# Designing a minibinder against the N-terminal domain of Moloney murine leukemia virus integrase

Target sequence: MIENSSPYTSEHFHYTVTDIKDLTKLGAIYDKTKKYWVYQGKPVMPDQFTFELLDFLHQLTHLSFSKMKALLERSHSPYYMLNRDRTLKNITETCKACAQVNASKSLEHHHHHH

Starting binder sequence: QDESLEEIAAAFLAWFPQFFRDNMAELLEDMFEEYEEDGPGGDDAEFAALRQALADQMRERFRRFMEYFRRRIERRRRRDADDQ

Folding the sequences together gives this model.
């Protein structure tokens, strides 16, 4: 049996080629001693791990983009989350559960008007 | 210090549980703002029981997420030790 989980699972904490391009454009610095990227004095959380964390938080709570962003801004996170706001916006805008609730509320308001 | 992306993961395991505990009450309030807009007034005991059940569910889902994450790190550490 070929072990599929070992190298691919651990890569959630590695920077992809795309991450490195994004970090270079930001002016982030690679710390060769610690072997991670630093931006604004914080270790950078790679894009894939940022997605997994934000998706978990949204699926747990279904909070809006604005409420999620406010939560994250007050969190005192020790990390800079790569592509945080873009990723969060995508998660909240594509969430099916939120879309179903919003559609239901829209129908209720239309019905009440009549 | 010899640090790696696994060190970033370990720092996350130290930070994220505290972040979750510190924000749990506010997360519940934000969720219940949407429920209270649509819900009728139930008695306080029923509402409190629903709130507690939701909090318990959030804690259990959080626990499972953290366990999944710890297992991934442990598998990586075993492979690295075997390669030495």
């Amino acid at each position: 049996m070929i072990e599929n989980s070992s190298p691919y699972t651990s890569e959630h904490f590695h920077y992809t080629v795309t991450d490195i391009k994004d970090l270079t454009k930001l002016g982030a610095i690679y710390d060769k001693t610690k072997k991670y990227w630093v931006y604004q004095g914080k270790p950078v959380m790679p894009d894939q791990f940022t997605f997994e964390l934000l998706d978990f938080l949204h699926q747990l709570t279904h909070l809006s983009f604005s409420k999620m962003k406010a939560l994250l801004e007050r969190s005192h996170s020790p990390y800079y989350m790569l592509n945080r706001d873009r990723t969060l916006k995508n998660i909240t805008e594509t969430c099916k559960a939120c879309a179903q609730v919003n559609a239901s509320k829209s129908l209720e308001h239309h019905h009440h008007h009549h | 210090q010899d640090e790696s992306l696994e060190e970033i993961a370990a720092a996350f395991l130290a930070w994220f549980p505290q972040f979750f505990r510190d924000n749990m009450a506010e997360l519940l309030e934000d969720m219940f703002e949407e429920y209270e807009e649509d819900g009728p007034g139930g008695d306080d005991a029923e509402f409190a029981a629903l709130r507690q059940a939701l909090a318990d569910q959030m804690r259990e889902r959080f626990r499972r997420f953290m366990e999944y994450f710890r297992r991934r790190i442990e598998r990586r550490r075993r492979r690295d030790a075997d390669d030495q």

All structures and outcomes described here come from computation, and none from measurement.

## Round 1: F19Q+L27W

When it comes to F19Q+L27W in the binder's first helix, predicted binding gets worse than in the starting design, which remains the template. Binder F19 lies against target L57, L71 and S75, and binder L27 also meets L71. The variant cannot be placed reliably, but a polar amide may suit this leucine surface poorly, and tryptophan may crowd it.

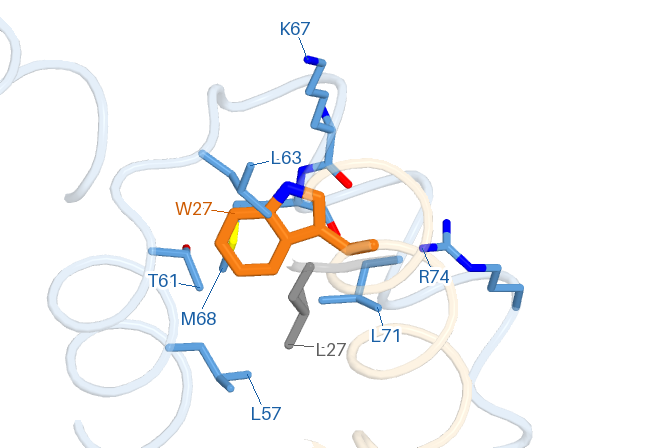
L27W overlaid on the earlier pose near target L57, L63 and L71, with the old side chain gray, the new one orange and target residues blue. Only one of the repeated predictions is pictured each time, with dashes for its possible hydrogen bonds; a bond that most other predictions lack is treated as absent in the text.

## Round 2: A11D+W15V

The A11D+W15V variant is predicted to reduce affinity sharply and is discarded. In the template, binder A11 grazes target Y79, while binder W15 rests on the S77 and P78 of the same target loop. No dependable model of the new complex emerges. Valine plausibly cannot replace the broad indole ring, and aspartate brings a charge close to an aromatic surface.

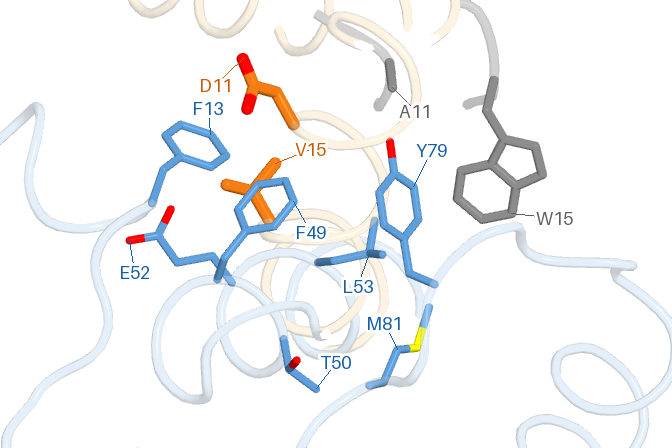
W15V and A11D overlaid on the earlier pose, with target F49, Y79 and M81.

## Round 3: R61K+F62E

R61K+F62E is a large loss for predicted binding, so the template stands. On the second helix, binder R61 hydrogen-bonds to the target Q59 backbone and leans on L60, while binder F62 covers target F56. The variant's placement is uncertain. Lysine keeps the charge with less hydrogen-bonding reach, and glutamate probably makes a poor partner for a phenyl ring.

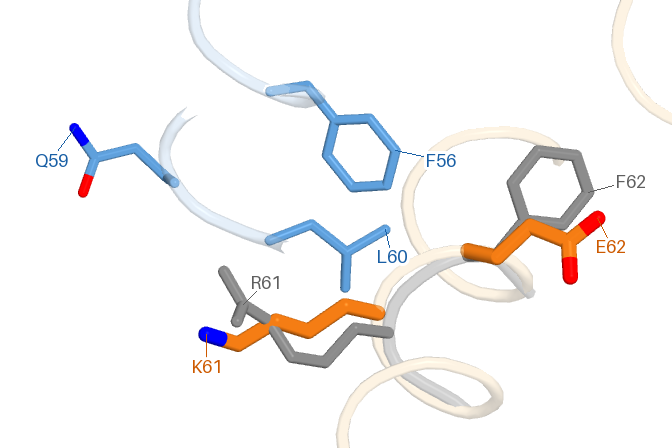
R61K and F62E beside target F56, Q59 and L60.

## Round 4: A9M+A11G

With A9M+A11G, the binder is predicted to grip the target better, and this becomes the template. Binder A9 only brushes target F13, whereas the longer methionine settles against it. G11, like the alanine before it, hardly reaches target Y79. Binder W15 also gains target Y79, and binder M31 gains target L63. Added nonpolar contact may explain the improvement, though the replacements are not separated.

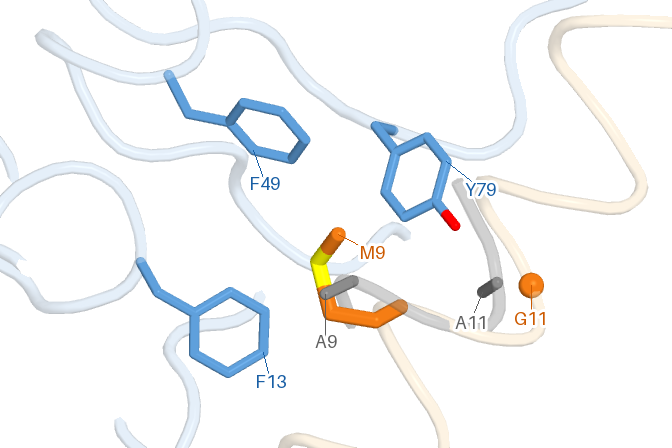
A9M and A11G with target F13, F49 and Y79.

## Round 5: F12A+F69M

When it comes to F12A+F69M, predicted binding improves, and both replacements are carried forward. Binder A12 keeps target F49 and Y79 but gives up the phenylalanine's contacts with M45 and L53 and its backbone hydrogen bond to Y79. Binder M69 retains target F49 and adds E52.

Nearby, binder L5 gains target H14, Y15 and P46, while binder S4 and I8 lose some contacts. Removing two rigid rings may let the helices seat differently around target F49.

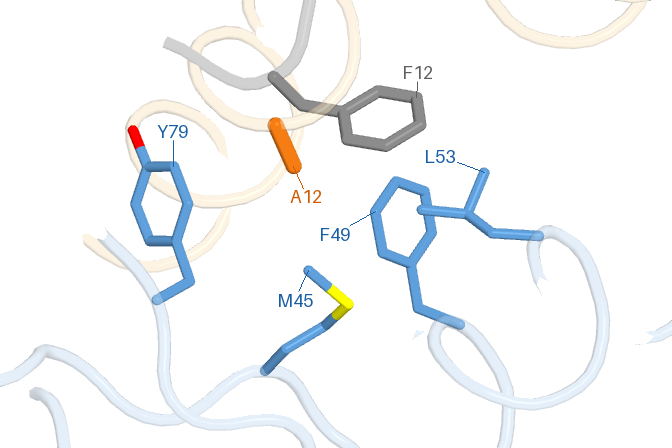
F12A among target M45, F49, L53 and Y79.

## Round 6: Q1S+R76L

The Q1S+R76L variant is essentially affinity-neutral in the prediction and is not adopted. Either residue at the binder's N-terminus only skims target K35. Binder R76 trades a hydrogen bond to target H14 for leucine packing on S10 and F13, and binder M69 loses target E52. These exchanges may roughly cancel.

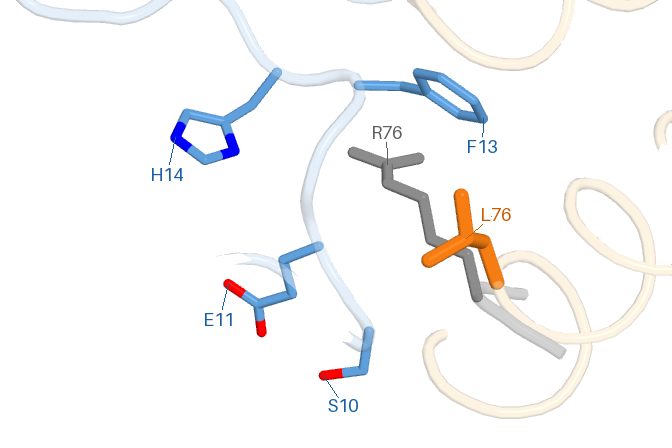
R76L near target S10, E11, F13 and H14.

## Round 7: I8D+M69P

I8D+M69P is a severe loss for predicted binding and is dropped. Binder I8 nestles among target Y36, P43 and Y79, and binder M69 lies on target F49 and E52. The variant yields no trustworthy arrangement. Aspartate would put a charge among nonpolar rings, and proline could break the second helix, so either might be responsible.

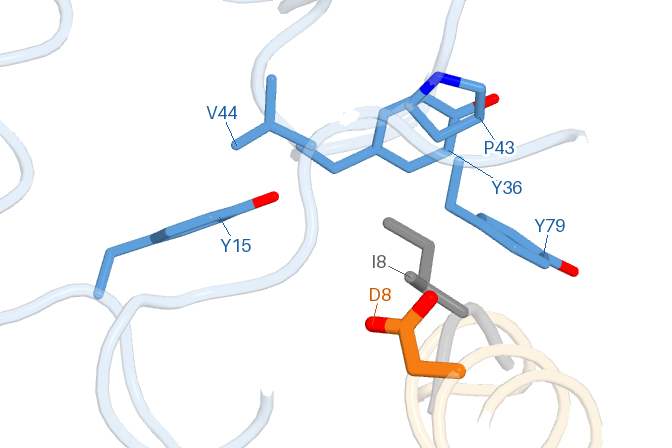
I8D overlaid on the earlier pose, among target Y36, P43 and Y79.

## Round 8: F19Y+M58F

With F19Y+M58F, the modelled grip is worse, and the template is kept. Binder F19 touches target L57, L71, L72 and S75. Tyrosine hydrogen-bonds to the L71 backbone but loses L57 and L72, perhaps because its hydroxyl shifts the ring. Binder F58 meets target L60 as methionine does. Other contacts are reshuffled, with binder F20 moving from target L60 to L57 and L71.

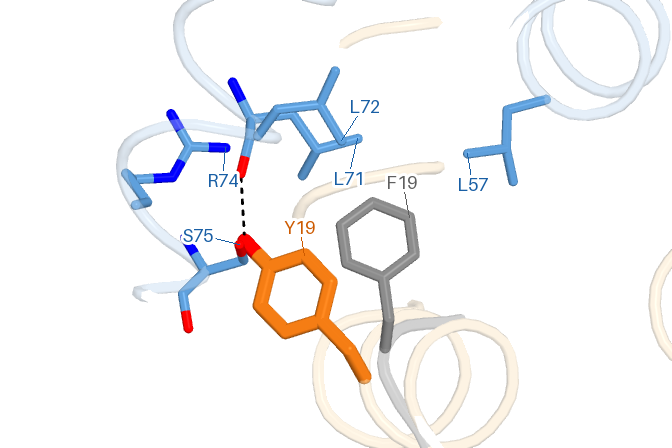
F19Y with target L57, L71, L72 and S75.

## Round 9: F20R+Y68L+R76A

When it comes to F20R+Y68L+R76A, predicted binding gets much worse, and none is retained. Binder F20 covers target L60, but arginine finds no stable partner. Binder A76 cannot make the arginine's hydrogen bond to target H14 and merely grazes H12. Binder position 68 has no lasting target contact with either residue. Since round 6 tolerates losing R76, position 20 is a likelier cause, although Y68L could affect the fold.

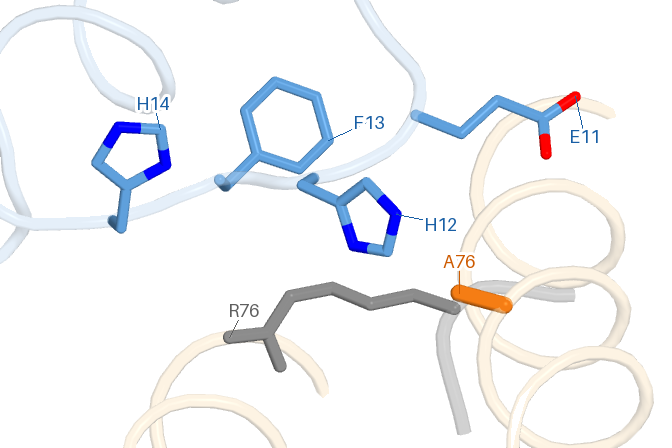
R76A beside target H12, F13 and H14.

## Round 10: W15L+D30Y

The W15L+D30Y variant is expected to lower affinity greatly and is set aside. Binder W15 spans target S77, P78 and M81, while binder D30 sits against target L63 and K67. The new complex is too uncertain to inspect. Leucine, like valine earlier, may be too small for the loop, and tyrosine removes a negative charge beside a lysine.

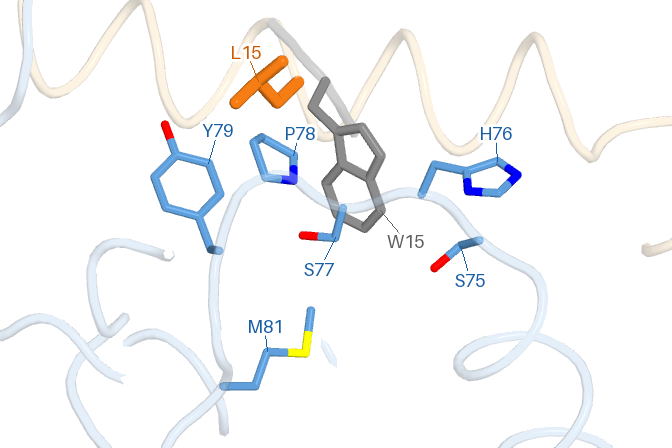
W15L with target S77, P78, Y79 and M81.

## Round 11: F20L+F65Y

F20L+F65Y is a major loss for predicted binding, leaving the template unchanged. Binder L20 scarcely reaches target L60, which phenylalanine covers. Binder Y65 keeps target F56 and hydrogen-bonds to the E52 backbone, but loses L53. As in round 8, a new tyrosine hydrogen bond accompanies lost leucine packing, which suggests that nonpolar fit matters more here.

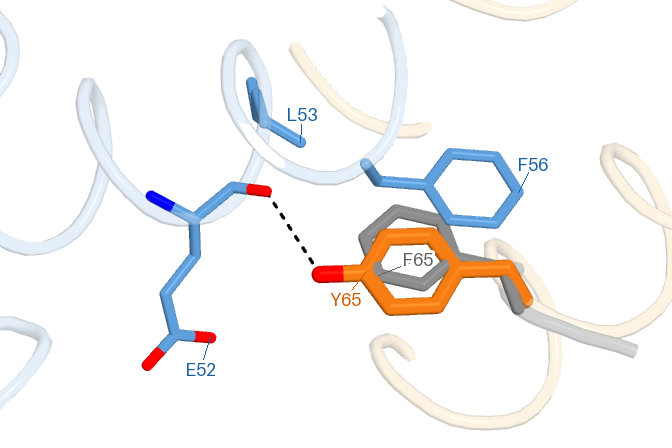
F65Y beside target E52, L53 and F56.

## Round 12: L13F+L27F

With L13F+L27F, the binder is computed to hold the target less well, so neither is kept. Binder position 13 meets target F49 with either side chain. Binder F27 extends beyond target L71 to L57, T61 and L63, but binder M31 loses T61 and L63. The ring appears to displace a neighbour, so its extra contacts may bring little.

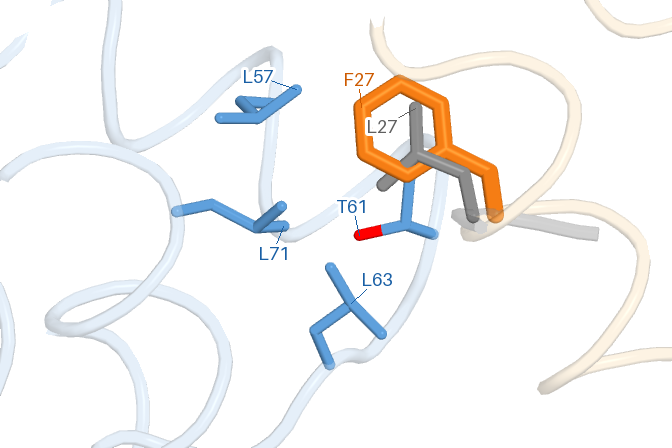
L27F among target L57, T61, L63 and L71.

## Round 13: S4D+I8M+F65W

When it comes to S4D+I8M+F65W, predicted binding weakens, and the template stays. Binder D4 touches target K34 but lacks serine's hydrogen bond to that backbone and its packing on K35 and Y36. Binder M8 and W65 keep their predecessors' partners. The binder gains backbone hydrogen bonds to target Y79 and loses contacts with target H14. These mixed changes offer no clear explanation.

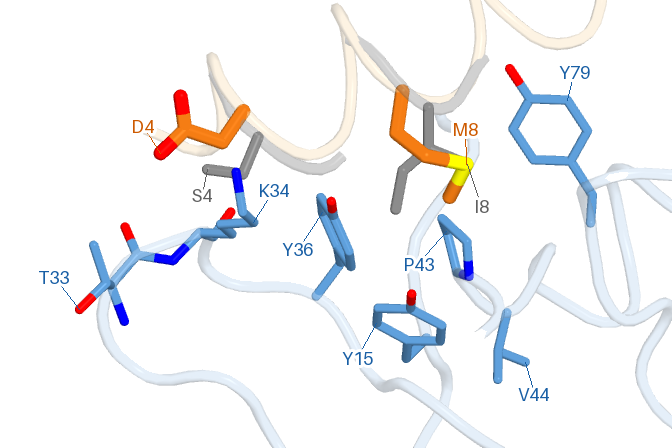
I8M and S4D with target K34, Y36, P43 and Y79.

## Round 14: A12V+N23L

The A12V+N23L variant reduces predicted affinity and is not carried forward. Binder V12 adds target M45 to F49 and Y79, and binder L23 adds target L57 and L63 to L71. However, binder L27, D30 and M31 lose target L71, K67 and T61, respectively. Added bulk may lift the later turns of the first helix away.

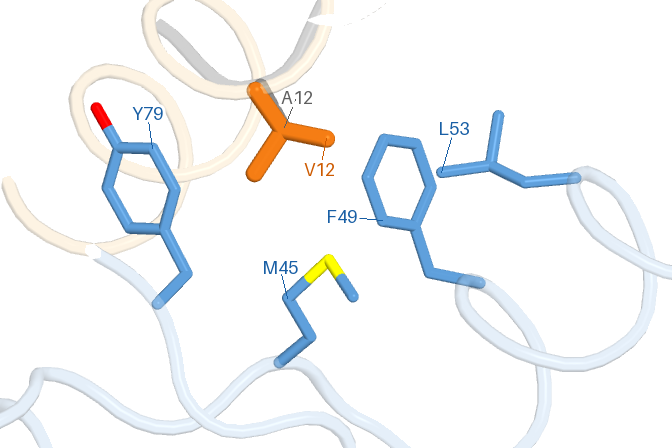
A12V with target M45, F49, L53 and Y79.

## Round 15: L5E+F19W

L5E+F19W is roughly neutral for predicted binding, and the template is retained. Binder E5 keeps target H14 and Y15, exchanging leucine's contact with P46 for a hydrogen bond to the Y15 backbone. Binder W19 holds target L57 and S75 but loses L71 and L72. Both sites seem to allow some variation, though opposing effects could be hidden.

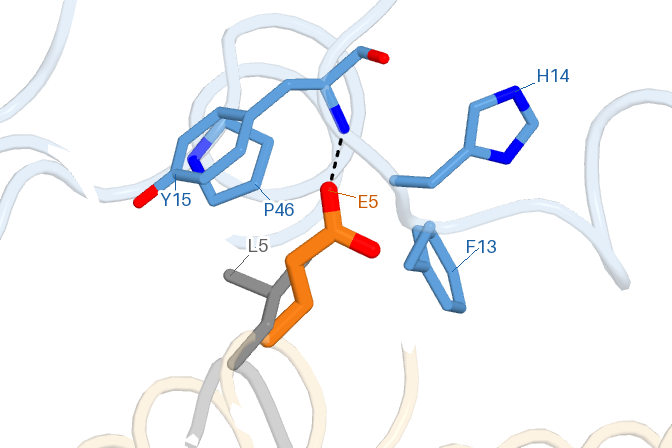
L5E near target H14, Y15 and P46.

## Round 16: F19V+D30A+M69F

With F19V+D30A+M69F, the predicted grip is far worse, and the variant is discarded. Binder V19 keeps target L71 and S75 but falls short of L57 and L72. Binder A30 largely withdraws from target L63 and K67, and binder M31 loses target T61 and L63. Restoring binder F69 adds target L53 to F49 and E52, which apparently cannot offset the thinner packing along the first helix.

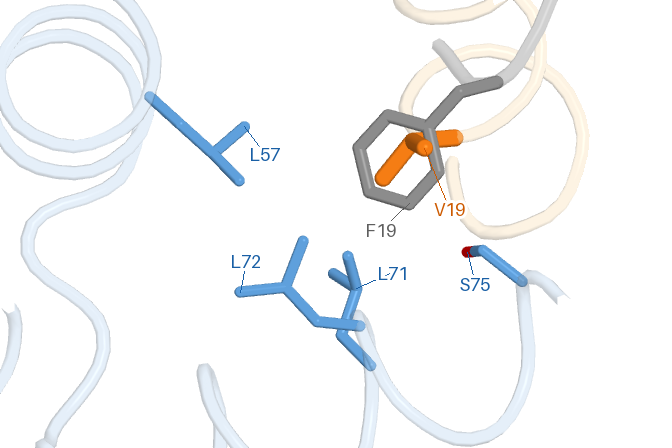
F19V with target L57, L71, L72 and S75.

## Round 17: S4G+L27M+E34Q

When it comes to S4G+L27M+E34Q, predicted binding gets better, giving a new template. Binder G4 relinquishes serine's hydrogen bond and most contact with target K34, K35 and Y36. Binder M27 adds target T61 and L63 to L71 without displacing binder M31, perhaps because methionine is more flexible than phenylalanine.

Binder Q34 exchanges a salt bridge with target K105 for hydrogen bonds to the H62 and S64 backbone and packing on L63. Binder D30 also gains a salt bridge with target K67. Closer fit around this loop plausibly helps, but no replacement is isolated.

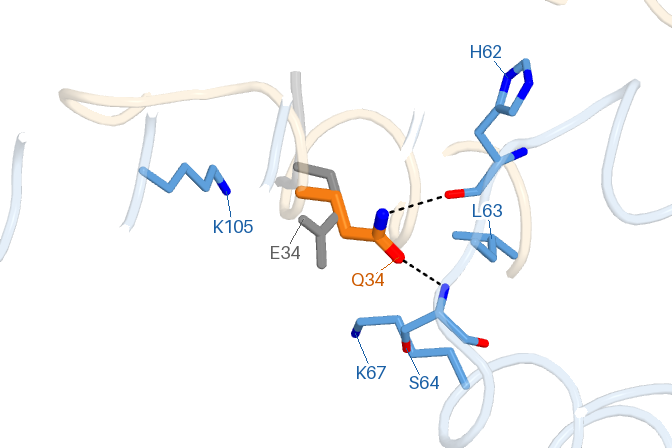
E34Q with target H62, L63, S64 and K105.

## Round 18: I8A+E33T+F62T

The I8A+E33T+F62T variant is predicted to reduce affinity and is not adopted. Binder A8 keeps target Y36 but loses P43 and Y79, and binder T33 forfeits glutamate's salt bridge with target K67. Binder T62 still touches target F56, although neighbouring binder R61 loses its hydrogen bond to the target Q59 backbone. The shorter side chains probably weaken several sites together.

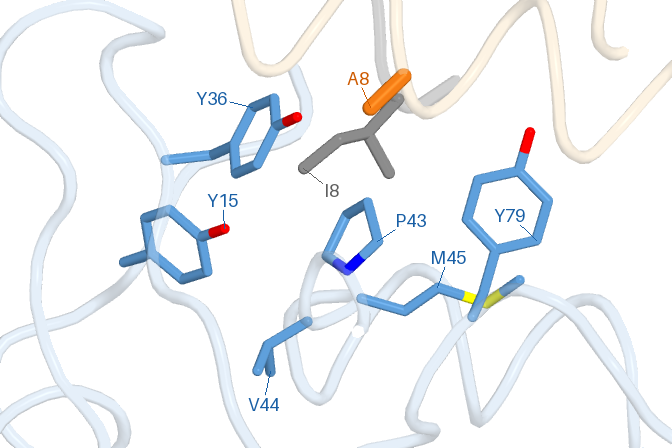
I8A near target Y36, P43 and Y79.

## Round 19: D38Q+R76L

D38Q+R76L is about neutral for predicted binding, so the template holds. In the binder's loop, D38 has no persistent partner, and glutamine only brushes target E108. Binder R76 now scarcely reaches target H14, whereas leucine rests on E11 and H12. Binder Y35 gains target V101. These contacts seem too peripheral to matter much.

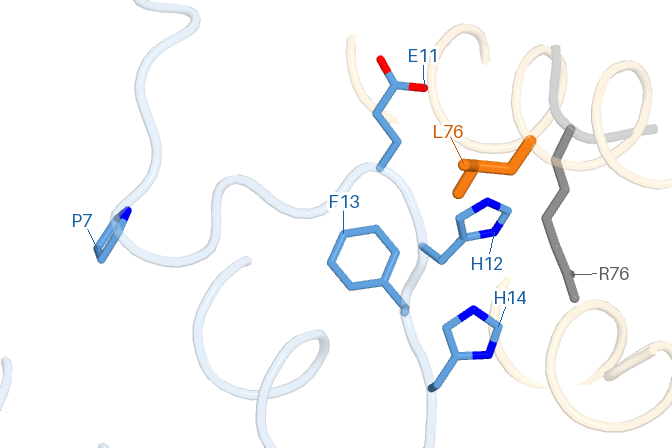
R76L near target E11, H12 and H14.

## The resulting design

The best design comes from round 17 and carries S4G+A9M+A11G+F12A+L27M+E34Q+F69M. Its interface is modelled with confidence, and it is predicted to bind far better than the starting design.

Final binder sequence: QDEGLEEIMAGALAWFPQFFRDNMAEMLEDMFEQYEEDGPGGDDAEFAALRQALADQMRERFRRFMEYMRRRIERRRRRDADDQ

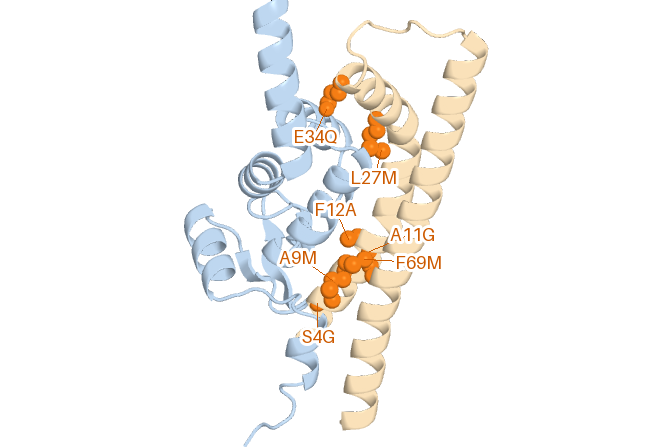
The final complex, with the target pale blue, the binder pale orange and side chains that differ from the start as orange spheres.

## What the target wants from a binder

Because replacements always come in groups, preferences at single positions remain inferences. The predictions favor a largely nonpolar face built from both helices. On the first, binder I8 fits among target Y36, P43 and Y79, binder W15 covers target S77, P78 and M81, and binder F16, F19 and F20 meet the surface formed by target L53, F56, L57, L60 and L71. Position 19 seems to need a large ring without a hydroxyl, either phenylalanine or possibly tryptophan. On the second helix, binder F62 and F65 lie against target F56.

Between these anchors, fit appears to count for more than size. The favored combination has a small residue at binder position 12, flexible methionines at 9 and 69 against target F13 and F49, and methionines at 27 and 31 against target T61 and L63.

Polar groups are favored at the margins: binder E26 pairs with target R74, binder D30 and E33 with target K67, and binder R72 with target E52, while binder R61 and Q34 hydrogen-bond to the target backbone. Binder positions 1, 38 and 76 appear permissive.

The predictions argue against shrinking the anchors, placing charges on the nonpolar face, putting proline within a helix, trading leucine packing for a tyrosine hydrogen bond, and adding bulk that pushes neighbours off the target.